# Side-chain changes in a nanobody against a cupin barrel protein

The site on this target mixes charges of both signs with small side chains and exposed backbone, so a binder has to accommodate charge, shape and hydrogen bonding on one surface. The target is a Cupin 2 conserved barrel domain-containing protein from unclassified Betaproteobacteria, and the binder is a 114-residue nanobody. All structures and effects on binding are computed, not measured.

Target sequence: MGSGLQIIRREQSARSRQHRGIFSQVIYERDGLEILHTEMESGSVFDSQEFGDFSAAHYVIEGTPVFRQLHERADLMPGDSIVFLDQNAYTISNGAPDRSVFLSVLFKPCAAQLESNQLATKETLA

Starting design: DVQLQESGGGLVQAGGSLRLSCAASGSINSFDITGWWRQAPGKEREFVARIVDGEDTALADSVKGRFTISIDSAENTLALQMNRLKPEDTAVYYCFAVDSRLYWGQGTQVTVSS

Predicted complex (target, then binder):
């Protein structure tokens, strides 16, 4: 009888990425869903368009990252969350002297759900 | 679309000064963050300096006291004043700006000879 439990240790991730002061550890990846633990050094910037089209949720663990989509800007603190349902491009930037750390859930809904999400986002932003 | 253009690079002897400028195709004050990264041959890009919301400045430890970052409102440019240059400052310097997108300039070469 096998266990469904999987333990992902911070020090033993099989998958990690680094790019211009951004360090991400893949915690989970299946069927178009990714869960990432990301650390952004001071001065680093994440541009979602460099990584493809996706919807996302981010939860801030440490630091004061700034999230920007179109003309909407959100300065977040630890414990805050932000959700991007519409696959439009956004940036995350760390202008503070300390690092920023956050958990990310990236996903690509099916075509019908994606269209519904994009319509809802446009109505909210208008 | 936003375009960034660096100028002011060149060859200078150690101890000398250079002033880099970065012009944007729109208002330089419209960005959340503007700044500079550099890349020496065979090394990864390295943060140099930035301005947040046109007011809050920070510099890398390796350039503090020697470099100054500012916005020149009359010229609508981001500037990097580099004093007491050292051979280790030799690199391609890239201007960057951030709003809902990250924009980069093409880079300008700075070479410091001993």

Numbering is sequential along each chain and follows no antibody scheme. The nanobody initially meets the target through all three binding loops (CDR1, CDR2 and CDR3) and part of its framework. A script chooses the changes, and each mutant is built on the best design so far.

## R101→E

Predicted affinity after R101→E stands far below that of the starting design. In CDR3, R101 forms a salt bridge with target D47 and both hydrogen-bonds to and rests against target Q49. The mutant cannot be placed reliably on the target. Glutamate would put a negative charge beside D47, which plausibly adds repulsion to the loss of the arginine contacts.

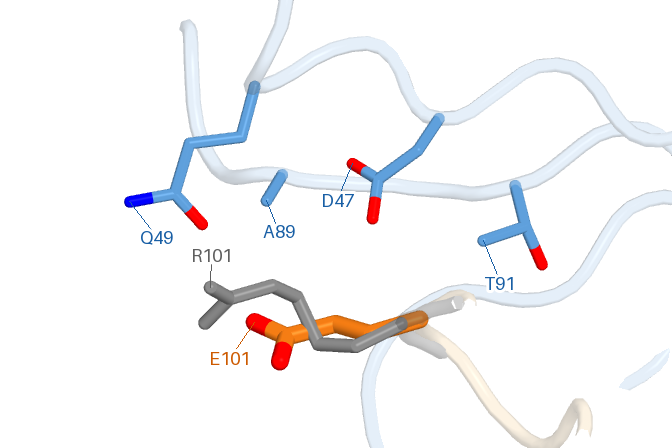
R101→E laid onto the earlier design's pose, with the old side chain gray, the new one orange and target D47, Q49, A89 and T91 blue. Here and below, any dashes link polar atoms that lie close in one sampled model; some don't hold up in repeat predictions, and the text doesn't count them.

## R101→K

The predicted outcome of R101→K is a large loss of affinity. Lysine keeps the positive charge, yet no dependable binding geometry emerges. Charge alone therefore seems insufficient: the flat guanidinium group of arginine, with its several hydrogen-bond donors, may be needed to engage target D47 and Q49 together.

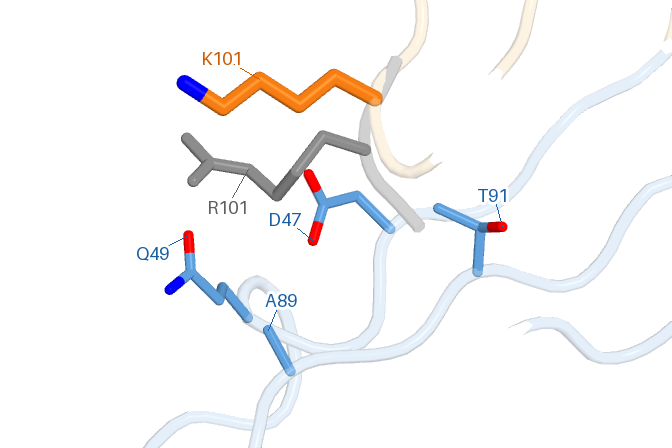
R101→K beside target D47, Q49, A89 and T91.

## R50→T

With R50→T, modelled binding is much looser than in the starting design. R50 in CDR2 hydrogen-bonds to the backbone of target G95, whereas the mutant has no well-defined placement. Threonine is shorter, uncharged and branched near the backbone, and the contacts do not reveal which difference matters.

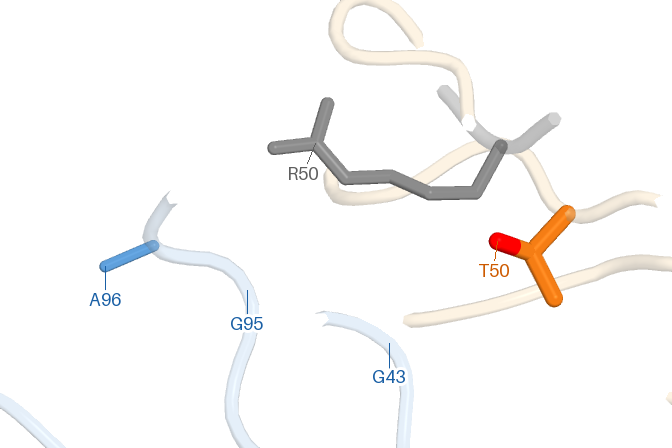
R50→T near target G43, G95 and A96.

## D99→E and S100→V

Computed engagement of the target wanes sharply with D99→E and S100→V. In CDR3, D99 makes a backbone hydrogen bond to target T91, and S100 lies against target R68, Q69 and L70. The mutant yields no trustworthy complex. Valine may crowd that surface, although the two changes are not separated. The starting design remains the best so far.

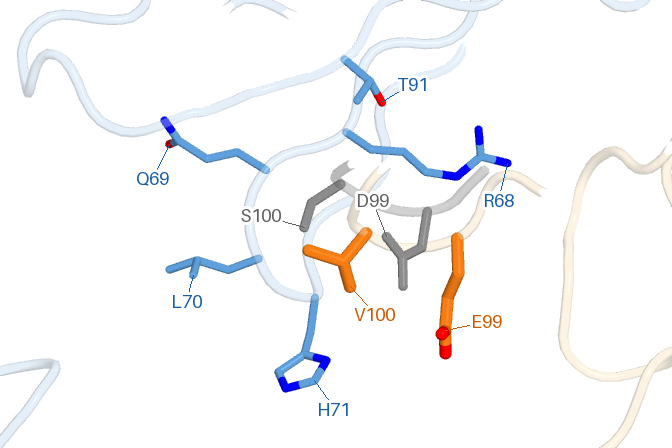
D99→E and S100→V with target R68, Q69, L70, H71 and T91.

## E55→G and S100→A

E55→G and S100→A leave the nanobody a stronger predicted binder. Position 55 in CDR2 has no persistent target contact before or after. A100 stays against target Q69 and L70 but gives up R68, while binder D32 gains packing against target R73. A small nonpolar side chain may suit the surface by L70, or glycine may relax CDR2. Both changes are carried forward, with the credit unresolved.

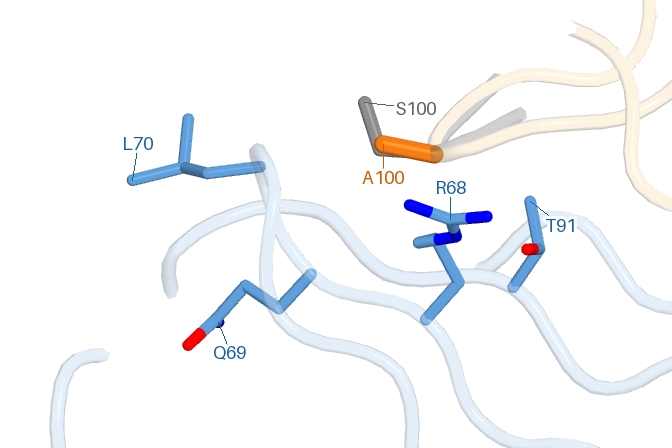
S100→A beside target R68, Q69, L70 and T91.

## D53→R and D99→E

Together, D53→R and D99→E are predicted to reduce affinity. D53 in CDR2 forms a salt bridge with target R73, and arginine instead brings a positive charge close to target R68 and R73. E99 keeps the backbone hydrogen bond to target T91, while binder A100 loses contact with target Q69. Repulsion at position 53 is the likeliest cause, though it is not isolated. Neither change is kept.

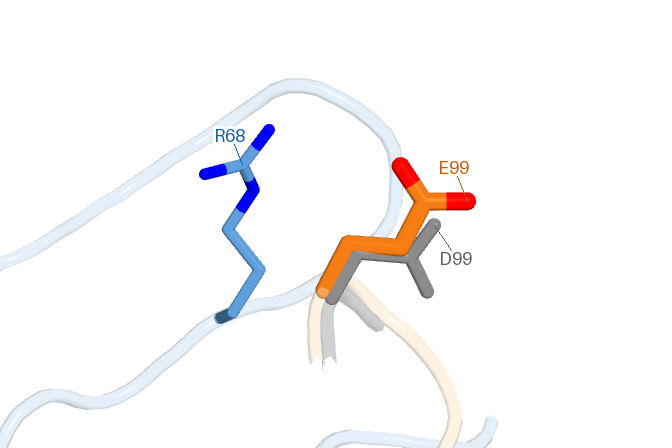
D99→E near target R68.

## D32→Q and D99→R

Expected affinity after D32→Q and D99→R falls far below that of the best design so far. D32 in CDR1 forms salt bridges with target R68 and R73, and the mutant finds no convincing position on the target. Removing an acid and adding a base near these arginines probably spoils the charge match, but either change could dominate.

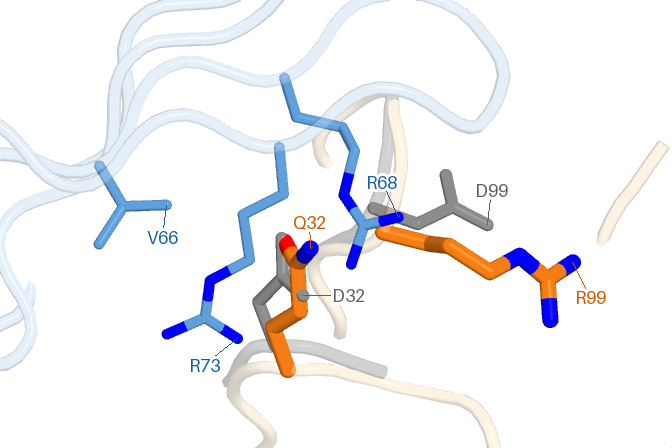
D32→Q and D99→R laid onto the earlier design's pose, with target V66, R68 and R73.

## D99→N

For D99→N, the predicted outcome is essentially no change in affinity. The backbone hydrogen bond to target T91 persists, which suggests that the negative charge at position 99 contributes little. The best design so far retains D99.

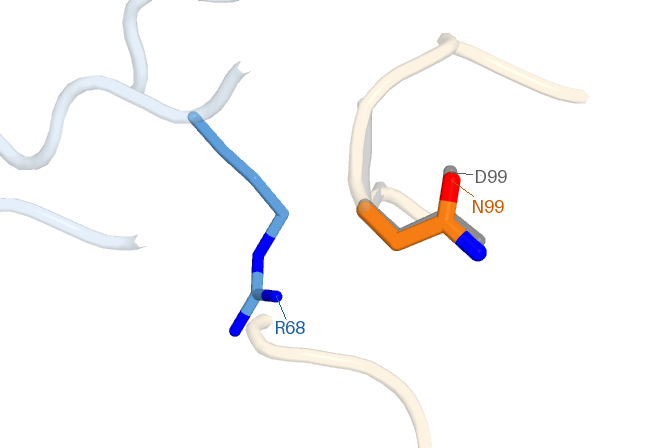
D99→N near target R68.

## A100→L and R101→Y

The mutant with A100→L and R101→Y is expected to bind far more loosely than the best design so far. A100 sits against target Q69 and L70, and R101 pairs with target D47, but the mutant's contacts are too uncertain to describe. Leucine may be too bulky, and tyrosine cannot form the salt bridge. Losing R101 could by itself account for the result.

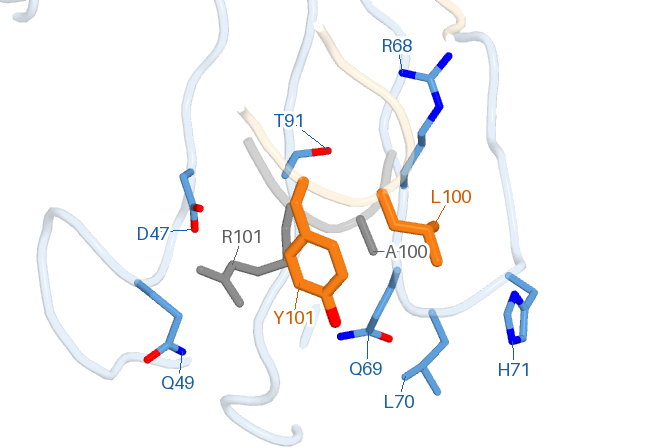
A100→L and R101→Y with target D47, Q49, R68, Q69 and L70.

## R101→N

Modelled engagement weakens greatly with R101→N. No reliable complex is obtained. Asparagine can form hydrogen bonds, but it is neutral and probably too short to replace arginine at target D47 and Q49. R101 stays.

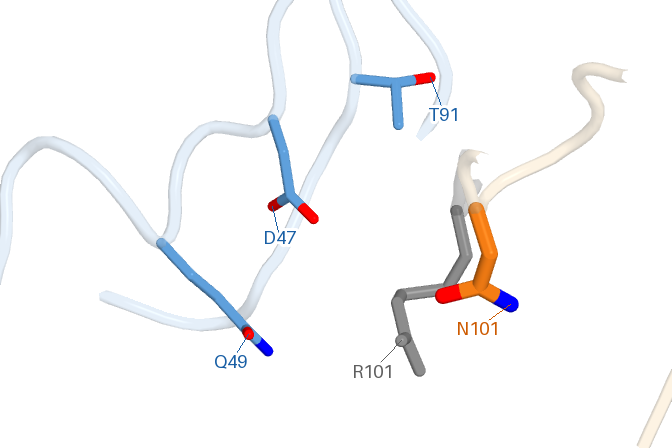
R101→N beside target D47, Q49 and T91.

## T34→V and R50→Q

T34→V and R50→Q make the nanobody a stronger binder in the prediction. Q50 preserves the hydrogen bond to the backbone of target G95, without the packing that arginine made there. Position 34 in CDR1 has no lasting target contact as either residue. Glutamine may fit this uncharged patch more easily, or valine may support the loop from within. Their effects are not separated, and both are carried forward.

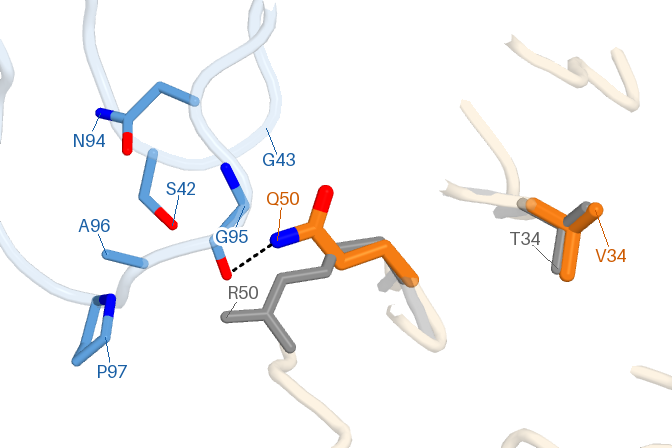
T34→V and R50→Q with target S42, G43, N94, G95, A96 and P97.

## Q50→T and R101→H

Q50→T with R101→H is computed to reduce affinity greatly. The changes replace the binder's partners for target G95 and for target D47 and Q49, and the mutant's placement becomes uncertain. Histidine is shorter than arginine and mostly neutral. Threonine at 50 and replacement of R101 have each fared badly alone, so both may contribute.

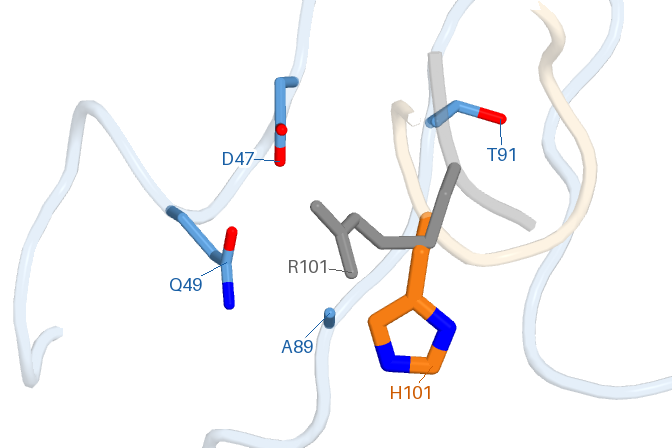
R101→H beside target D47, Q49, A89 and T91.

## I33→M

Predicted affinity after I33→M stands above that of the best design so far. I33 in CDR1 only grazes target S93 and G95, whereas methionine settles against target G43. Binder Q50 also gains a hydrogen bond to the G43 backbone and packing against G95. The longer, unbranched side chain probably reaches surface that glycine leaves exposed. M33 is carried forward.

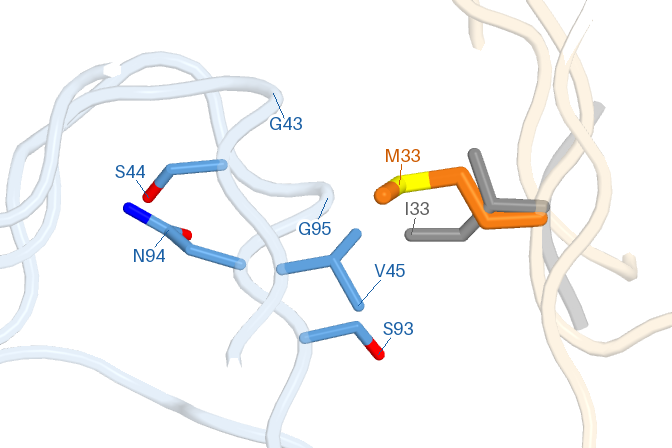
I33→M among target G43, S44, V45, S93, N94 and G95.

## D32→W and L102→R

The computed outcome of D32→W and L102→R is a large loss of affinity. D32 pairs with target R68 and R73, while L102 in CDR3 lies against target V45 and D47 and makes a backbone hydrogen bond to D47. The mutant has no credible bound arrangement. Tryptophan cannot form the salt bridges, and arginine brings charge to a partly nonpolar contact, so either could be responsible.

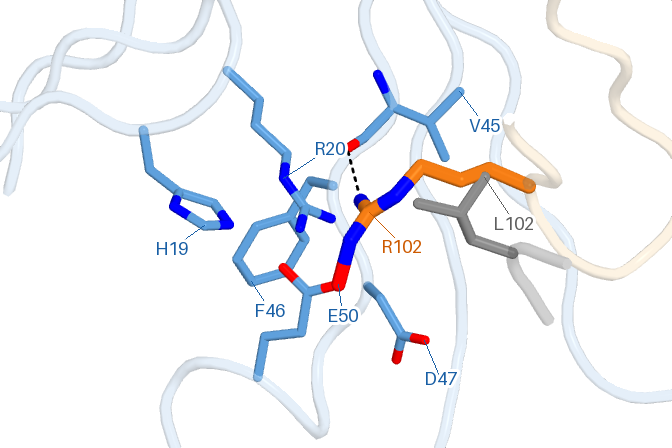
L102→R near target R20, V45, F46, D47 and E50.

## Q50→S

With Q50→S, binding is expected to be tighter than in the best design so far. Glutamine hydrogen-bonds to the backbone of target G43 and G95, while serine makes no sustained target contact. Binder M33, however, gains packing against target N94. A smaller neighbor may let methionine seat more fully, and the hydrogen bonds from position 50 appear dispensable here. Threonine's earlier result may reflect its branching or the different surrounding residues. S50 is carried forward.

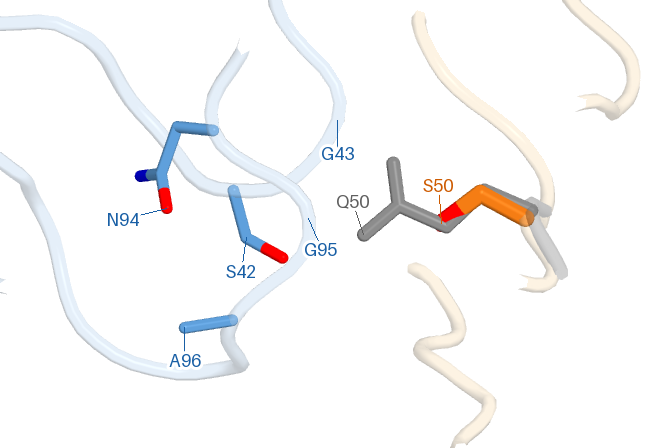
Q50→S near target S42, G43, N94, G95 and A96.

## D32→A and F96→E

Predicted engagement drops steeply with D32→A and F96→E. Alanine removes the carboxylate that bridges target R68 and R73, and the complex can no longer be modelled with confidence. F96 in CDR3 only brushes target G43 and V45, but a charge in place of its ring could disturb the nanobody's own packing. The loss cannot be assigned to one change.

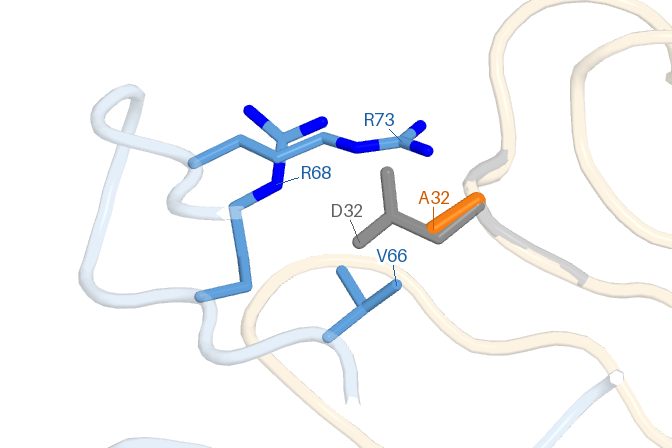
D32→A laid onto the earlier design's pose, with target V66, R68 and R73.

## M33→I

M33→I leaves the nanobody a much weaker predicted binder. Packing against target G43 and N94 gives way to glancing contact with target S93, N94 and G95. This reversal supports the inference that methionine's reach matters, perhaps especially now that position 50 no longer holds this patch. M33 stays.

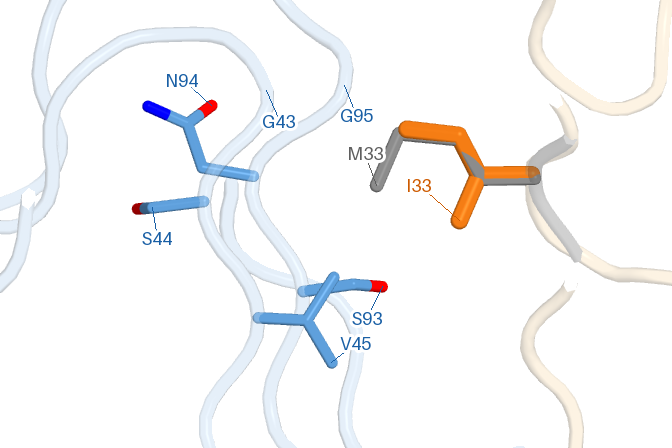
M33→I among target G43, S44, V45, S93, N94 and G95.

## L102→Y

L102→Y is modelled as a strongly affinity-reducing change. Tyrosine keeps the packing against target V45 and D47 and the backbone hydrogen bond to D47, so its own contacts do not explain the loss. Binder R45 in the framework now lies close to the like-charged target R20, which may indicate that the larger ring shifts the complex unfavorably. L102 stays.

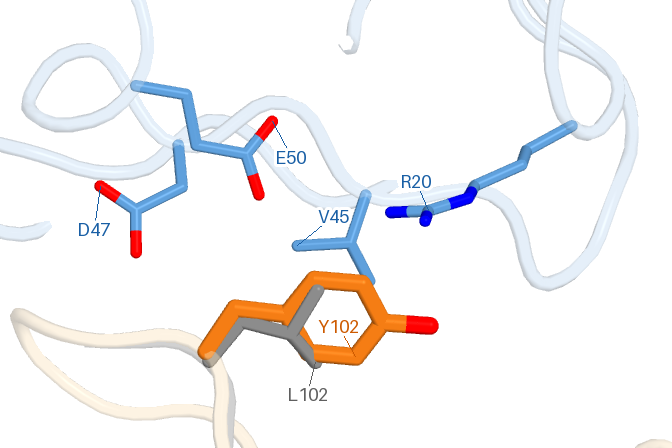
L102→Y beside target R20, V45, D47 and E50.

## The resulting design

The best design overall is the one obtained with Q50→S. Relative to the start it carries I33→M, T34→V, R50→S, E55→G and S100→A. It is predicted to bind far better, and its interface is modelled with confidence.

Final sequence: DVQLQESGGGLVQAGGSLRLSCAASGSINSFDMVGWWRQAPGKEREFVASIVDGGDTALADSVKGRFTISIDSAENTLALQMNRLKPEDTAVYYCFAVDARLYWGQGTQVTVSS

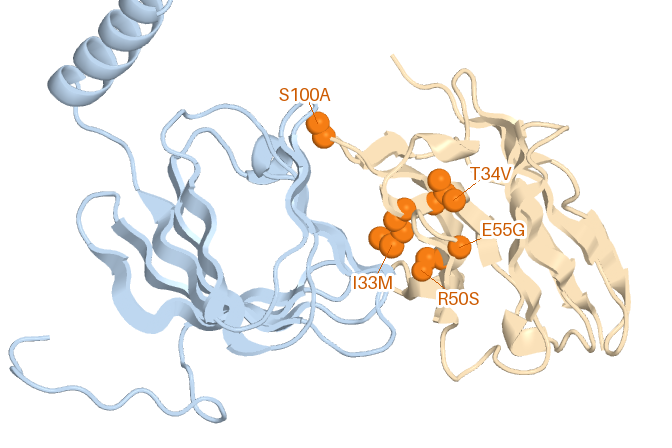
The whole final complex, with the target pale blue, the binder pale orange and the side chains that differ from the start as orange spheres.

## What this target wants from a binder

The predictions favor charges matched locally. Binder position 101 calls for arginine opposite target D47 and Q49, and even lysine is a poor substitute. Acids at binder positions 32 and 53 suit target R68 and R73, although these are altered only alongside other changes. Position 99 bonds through backbone and accepts aspartate or asparagine.

For packing, the predictions favor a long, flexible methionine at 33 against target G43 and N94, with a small serine at 50. They also favor leucine at 102 against target V45 and, on evidence from paired changes, a small residue at 100. Binder W37, F47, V52, V98 and W104 complete the interface but are never varied, and the separate contributions of V34 and G55 remain unknown.

The predictions argue against replacing R101, against removing acids or adding bases near target R68 and R73, and against threonine at 50, isoleucine at 33 or tyrosine at 102.